# Shaping a nanobody against H-NS/StpA-binding protein 2

The starting design is a 120-residue nanobody whose three binding loops, CDR1 to CDR3, rest on a mostly helical surface of H-NS/StpA-binding protein 2 from Serratia. All structures and outcomes here are computed predictions, with no experiment behind them.

Target sequence: MTTTLEYLMTFRKCSSLDSLEKVYDKLHYSIDNDTEMGNMYRAADHRRAELVSGKLFDLGKIPKTLWARVL

Starting binder sequence: QVQLVESGGGLVQAGGSLRLSCAASGSRYPLPIMGWYRQAPGKQRELVAAISLGGNTAYGDFVKGRFTISRGNAKNTVYLQMNSLSVEDTAVYYCAAADRITRRGGYDYWGQGTQVTVSS

Predicted starting complex, target first:
Amino acid sequence: MTTTLEYLMTFRKCSSLDSLEKVYDKLHYSIDNDTEMGNMYRAADHRRAELVSGKLFDLGKIPKTLWARVL
Amino acid sequence: QVQLVESGGGLVQAGGSLRLSCAASGSRYPLPIMGWYRQAPGKQRELVAAISLGGNTAYGDFVKGRFTISRGNAKNTVYLQMNSLSVEDTAVYYCAAADRITRRGGYDYWGQGTQVTVSS
């Protein structure tokens, strides 16, 4: 089972939102269970916030105020 | 083709509550971001609330804890629970969504809007 952290490490290879979108779309085609899909969704959110802010965060450490800039 | 259909608007007394719903159809995947914007006459459209598939939320500053956005089990429906309504909340409320990861404000789809009117 692929974890949220493992998906985040994959997304951290992306240096732009455009490349993130391409990887995200491909993962939708390849994931076939709800648990891994949910893990992927959480990792994509996390990486988007990192790219927007220009900072890296550990899982669960993104401030609530940052989400207003991301969403 | 993605369509967003709002419901739940109407007339309510100040201090009251309403629950807005938005159903998305025509998407192969659940939409990554869904949310609510509002526009009152003579004012610019402003964010009320947004929610992602990862479960993260954002709210407009004016919300001050009064509204809650949530997403249905199938992920193609969003709800806005609106409590402690005041006359200043009177506006057309629009459901909005994006089918790709984008910057804030880059929503691809918009509903027709539902009127919320708060009487004193």

Numbering runs sequentially along each chain and follows no antibody scheme. CDR1 meets target Y24, H28, Y29 and L71. CDR2 gathers around target D45, near Y41 and W67, while CDR3 reaches target E21, R48, A68 and R69. Each variant is built from and compared with the parent, the best design so far.

## CDR2 and its surroundings

Variant 1. Binder P32 rests against target Y24, and binder S52 hydrogen-bonds to target D45. Are P32I and S52K tolerated without loss of predicted affinity?

Result: No, predicted affinity falls sharply. No reliable pose emerges, so contacts cannot show which replacement is responsible.

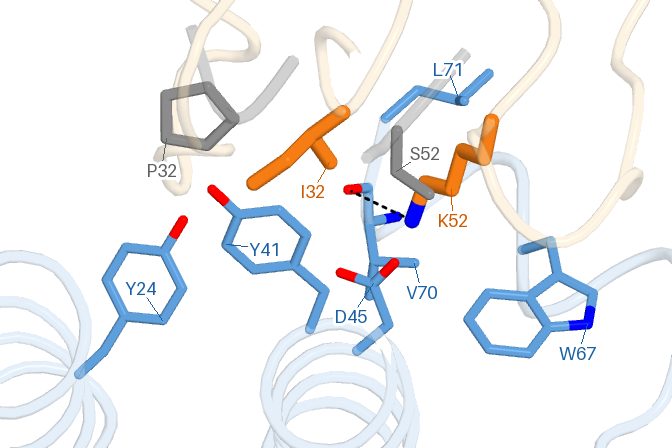
P32I and S52K near target Y24 and D45, with old side chains gray, new ones orange and target residues blue. The close-ups each come from a single predicted structure, whose polar contacts are dashed; the discussion ignores those that don't recur across predictions.

Variant 2. Binder S52 and N56 both hydrogen-bond to target D45, and N56 also leans on target W67. Do S52I and N56L help or harm binding?

Result: They harm predicted binding severely. The pose is uncertain, but neither hydrophobic side chain can donate a hydrogen bond, which may leave the target's carboxylate short of partners.

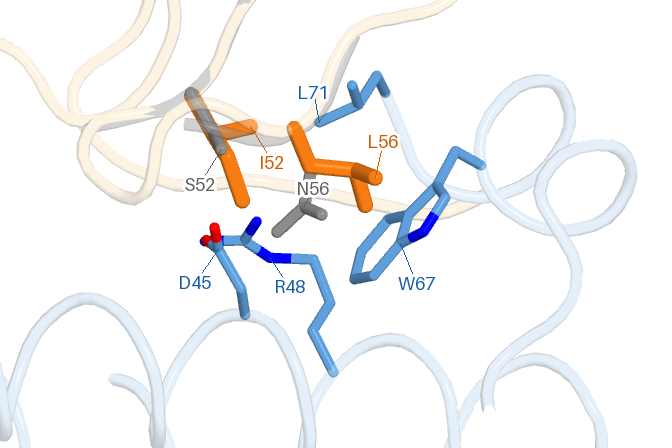
S52I and N56L laid onto the parent's pose, with target D45 and W67.

Variant 3. Binder S52 bonds to target D45, whereas binder T57 only grazes target W67 and L71. Does S52K with T57I enhance binding?

Result: No, it greatly reduces modelled binding. K52 forms a salt bridge with target D45, and I57 finds no steady contact. The pose shifts, and binder G54 loses its backbone bond to D45. Lysine's charge suits the site, but its length probably does not.

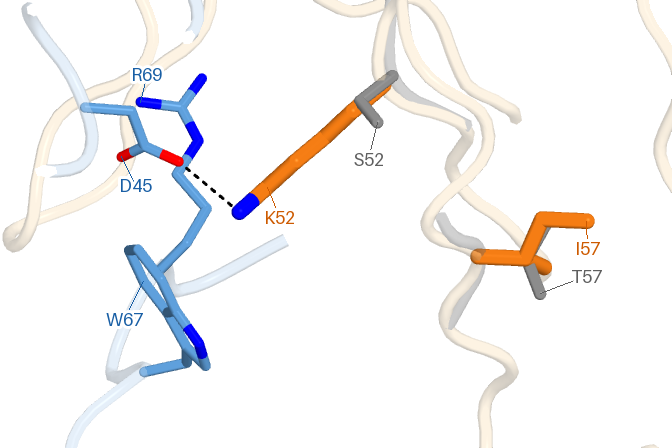
S52K and T57I with target D45, W67 and R69, the parent laid onto the new pose.

Variant 4. Binder S52 offers target D45 a small hydroxyl group. Is S52Q alone tolerated?

Result: No, much of the predicted affinity is lost. Q52 still hydrogen-bonds to D45 and touches target W67 and L71, but the binder shifts, and its G54 and N56 lose their bonds to D45. A long side chain here seems to displace its neighbours.

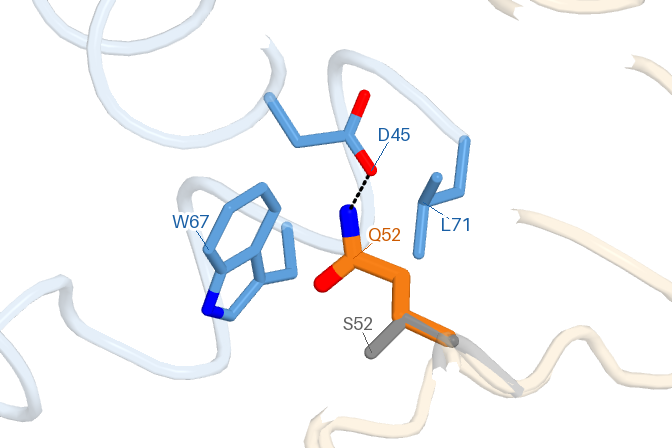
S52Q with target D45, W67 and L71, the parent laid onto the new pose.

Variant 5. Binder A58 sits against target A68 and L71, and binder I101 against target R48. Do A58G and I101D help or harm?

Result: They harm predicted binding. G58 keeps only faint contact, and D101 lies near the similarly charged target E21. Lost packing, repulsion or both could be responsible.

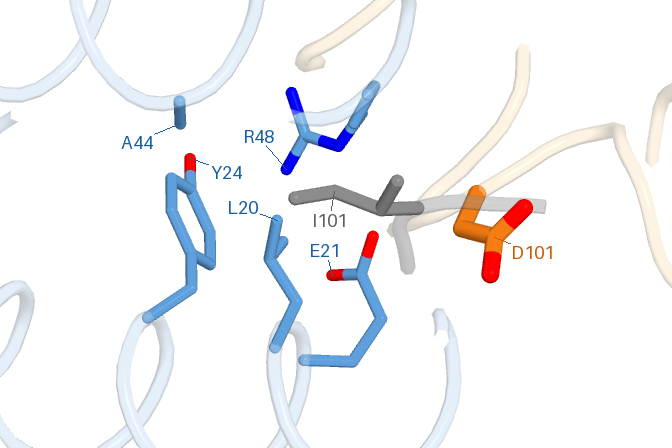
I101D with target E21, Y24 and R48.

Variant 6. Binder G54 bonds to target D45 through its backbone, and binder A58 contacts target A68 and L71. Does G54S with A58G enhance binding?

Result: No, it reduces computed binding. S54 adds a side-chain bond to D45 and touches target R42, but binder N56 loses its D45 bond and G58 hardly reaches the target. The new bond may simply displace an existing one.

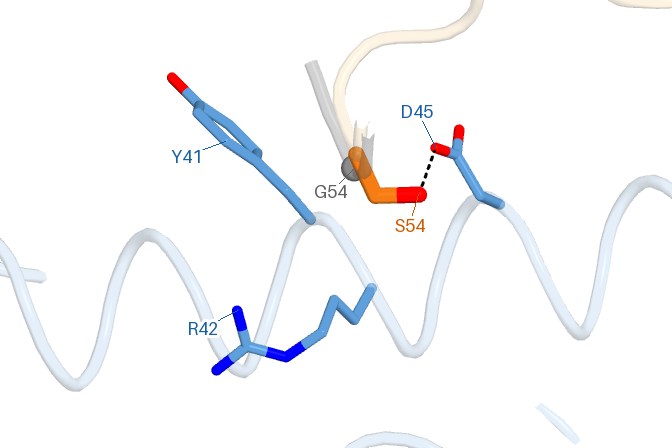
G54S with target Y41, R42 and D45.

## CDR1 beside target H28

Variant 7. Binder Y29 lies against target H28. Is Y29L tolerated without loss of predicted affinity?

Result: Yes, and predicted affinity even improves. L29 only brushes H28, while binder R103 in CDR3 gains hydrogen bonds to the backbone of target L51 and V52. The smaller side chain may let the binder settle differently. This variant becomes the parent.

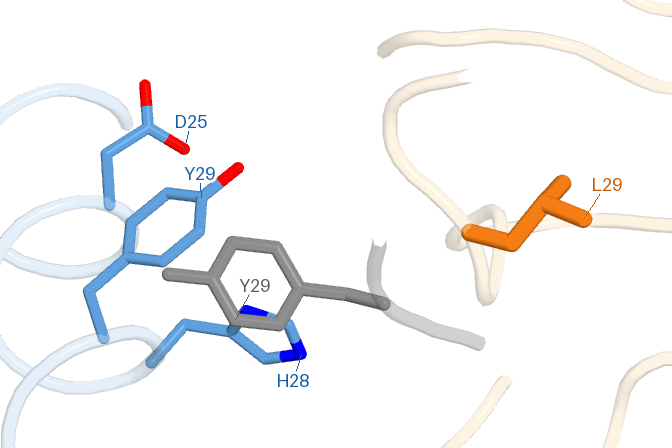
Binder Y29L with target D25, H28 and Y29.

## CDR2 and CDR3 along the charged helices

Variant 8. The backbone of binder G54 bonds to target D45, while binder R100 touches target E21 and forms a salt bridge with target D25. Do G54Q and R100M help or harm?

Result: They do great harm to predicted binding. Q54 keeps the backbone bond and presses on target R42, and M100 contacts target L17, E21 and R48. Crowding in CDR2 and the missing salt bridge are both plausible costs.

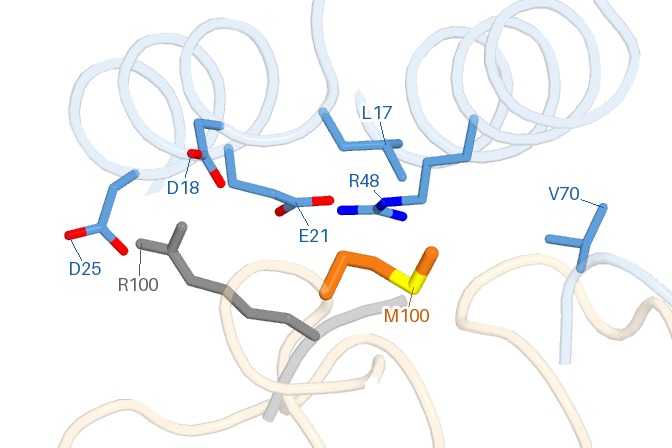
R100M with target L17, E21, D25 and R48.

Variant 9. Binder I101 nestles against target R48 and V70. Does I101E enhance binding?

Result: No, predicted binding is essentially unaltered, and the parent stays. E101 has no steady partner, and binder R103 loses its bonds to target L51 and V52. The contacts do not explain why this costs so little.

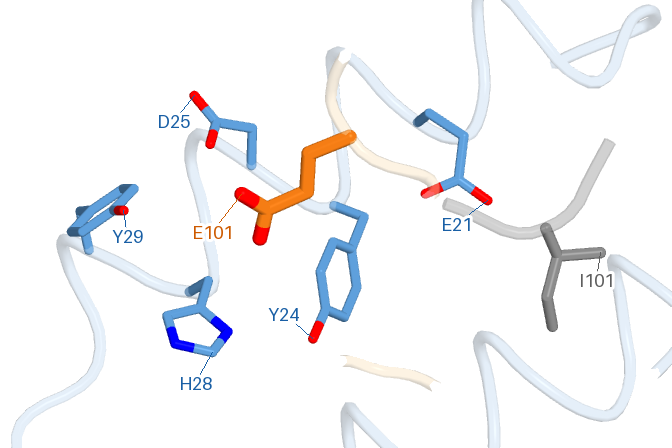
I101E with target E21, Y24 and D25, the parent laid onto the new pose.

Variant 10. Binder S52 and G54 both hold target D45, by side chain and backbone respectively. Are S52R and G54T tolerated?

Result: No, expected affinity drops steeply. There is no dependable pose to inspect, though both replacements add bulk where space appears scarce.

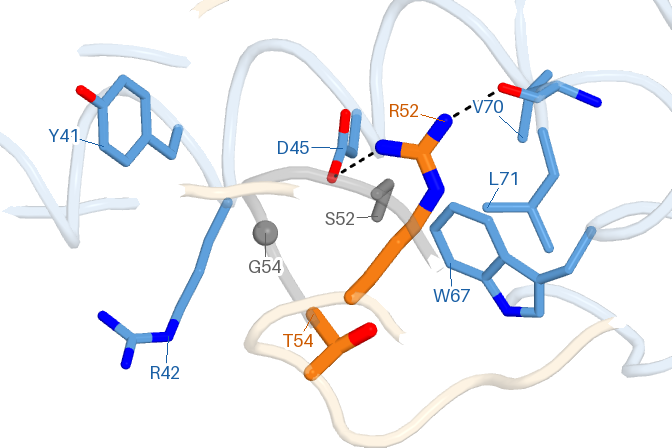
S52R and G54T with target R42, D45 and W67.

## Where CDR1 and CDR2 meet the target's aromatic residues

Variant 11. Binder I33 touches target L71, and binder L53 touches target Y41. Do I33V and L53V help or harm?

Result: They help predicted binding, and both are carried forward. The valines keep the same partners, and binder L29 now lies against target D25, H28 and Y29, although binder R103 loses its bond to target L51. Shorter hydrophobic side chains may allow a closer fit, but neither can be credited alone.

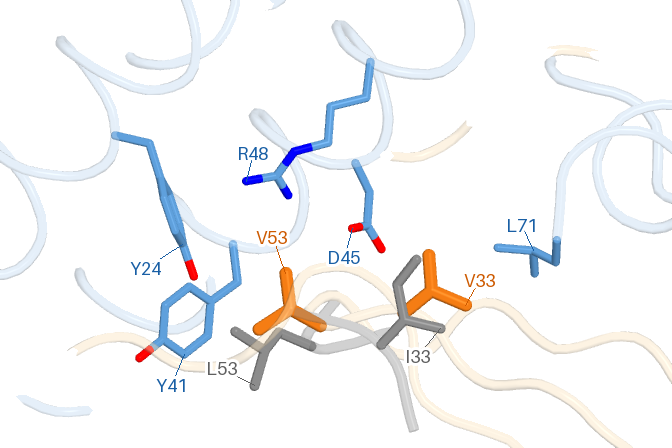
I33V and L53V with target Y41 and L71.

Variant 12. Binder L29 contacts target Y24, D25, H28 and Y29, and binder S52 hydrogen-bonds to target D45. Does L29Y with S52A enhance binding?

Result: Yes, it enhances modelled binding and becomes the parent. Binder Y29 touches target D25 and H28 and hydrogen-bonds to target Y29. A52 scarcely meets D45, but the backbone of binder G55 gains a bond to it. Alanine may let the loop close around the carboxylate, though its share of the gain is not isolated.

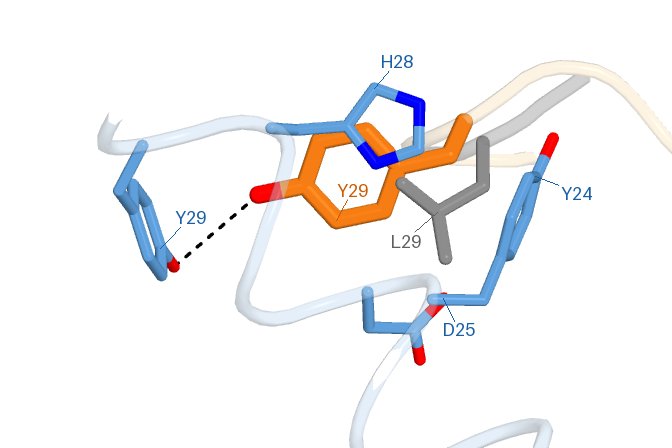
Binder L29Y with target Y24, D25, H28 and Y29.

## The edge of CDR3

Variant 13. Binder D99 only skims target E21, as binder T102 does target R69 and V70. Are D99E and T102R tolerated?

Result: No, predicted affinity falls a long way. The backbone of E99 bonds to target Y24, while R102 stays marginal. The pose shifts, taking binder Y29 off target D25 and H28. One or both original residues may help shape the loop despite their light contact.

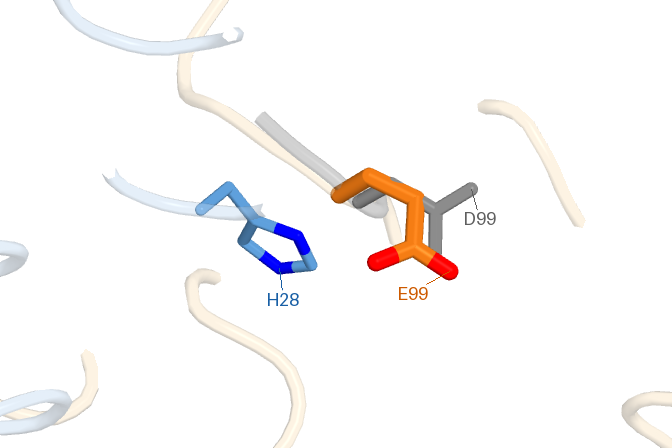
D99E with target H28, the parent laid onto the new pose.

## The CDR2 turn

Variant 14. Binder G54 contributes a backbone bond to target D45. Does G54A, which adds just a methyl group, help or harm?

Result: It harms predicted binding badly. A54 touches target R42, the backbone bond disappears and the pose shifts. The turn probably needs glycine's small size or unusual backbone freedom.

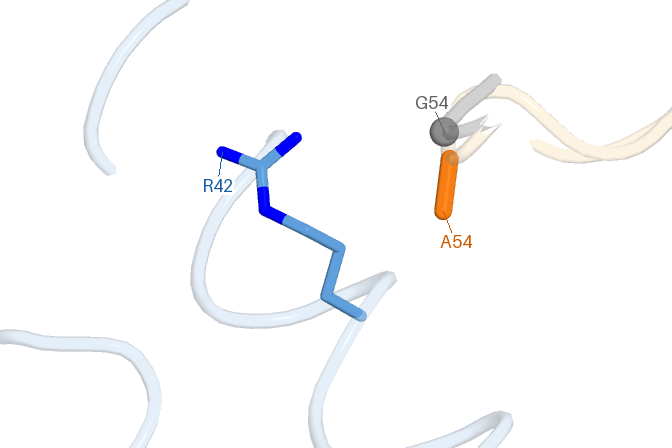
G54A with target R42, the parent laid onto the new pose.

Variant 15. Binder G54 reaches target D45 without any side chain. Does G54S, which brings a hydroxyl, enhance binding?

Result: No, it greatly reduces computed binding. S54 bonds to D45 through both backbone and side chain and touches target Y41 and R42. However, binder G55 loses its D45 bond, and binder R104 its backbone bond to target R69. The turn's shape appears to matter more than an extra local bond.

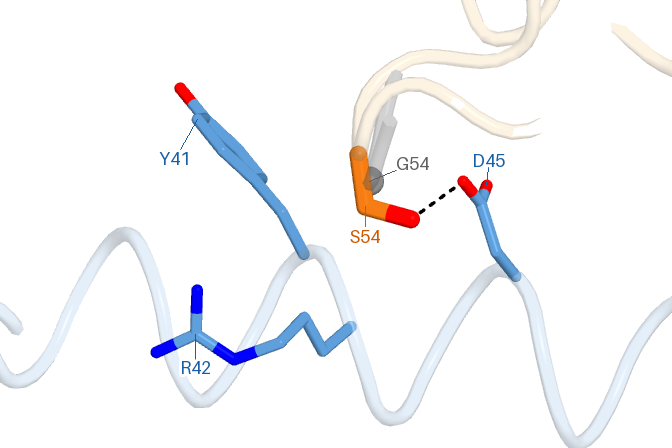
G54S with target Y41, R42 and D45.

## The target surface around D25 and Y41

Variant 16. Binder Y29 rests on target D25 and H28 and hydrogen-bonds to target Y29. Is Y29N in the binder tolerated?

Result: No, predicted affinity declines. N29 bonds to target D25 and still touches H28, but the bond to target Y29 is gone. Since leucine also serves here, a larger, more hydrophobic surface may be what asparagine lacks.

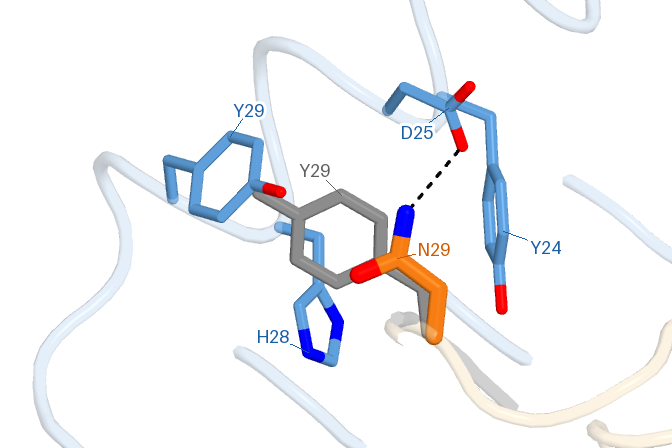
Binder Y29N with target D25, H28 and Y29.

Variant 17. Binder V53 sits against target Y41, and binder R100 now forms a salt bridge with target D18. Do V53R and R100Y help or harm?

Result: They harm predicted binding severely. R53 forms salt bridges with target E21 and D45, but binder G55 and N56 lose bonds to D45. Y100 touches target E21 and gives up the D18 bridge. Competition for D45, the lost charge pair or both may explain the fall.

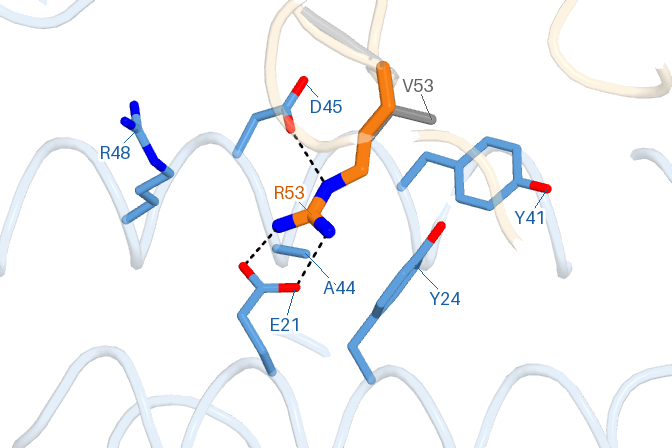
V53R with target E21, Y24, Y41 and D45.

## The whole interface

The best design is variant 12, with far better predicted binding than the start. It carries I33V, S52A and L53V, with binder position 29 back at tyrosine.

Final binder sequence: QVQLVESGGGLVQAGGSLRLSCAASGSRYPLPVMGWYRQAPGKQRELVAAIAVGGNTAYGDFVKGRFTISRGNAKNTVYLQMNSLSVEDTAVYYCAAADRITRRGGYDYWGQGTQVTVSS

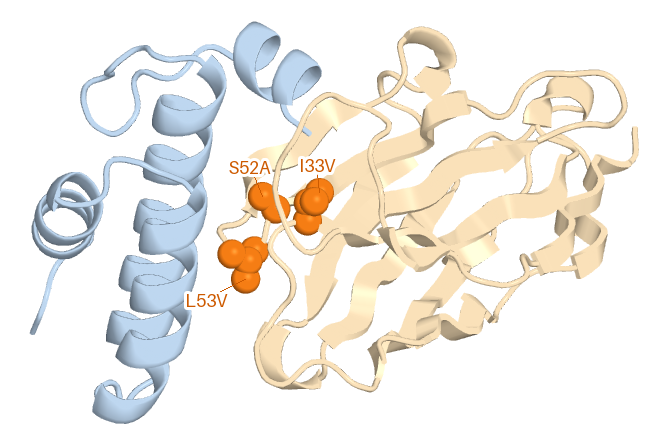
The final complex, with the target pale blue, the binder pale orange and side chains that differ from the start as orange spheres.

The predictions favor a compact CDR2 wrapped around target D45, holding it through the backbones of binder G54, G55 and N56 and the N56 side chain. They favor a small residue at binder position 52, alanine or serine, and glycine at 54. Every variant with more bulk at either site fares worse, even when it adds a hydrogen bond or salt bridge.

Around this core, they favor modest hydrophobic side chains: binder V53 against target Y41, and binder V33 and A58 against target L71. Binder position 29 suits tyrosine or leucine near target H28. In CDR3, the favored design pairs binder R100 with an acidic target residue and binder R104 with the backbone of target R69, while position 101 accepts glutamate as well as isoleucine.

Replacing binder R100, trimming A58 or altering D99 and T102 looks risky, though each is tested only alongside another replacement. Above all, the predictions argue against gaining one attractive contact at the expense of the backbone bonds around target D45.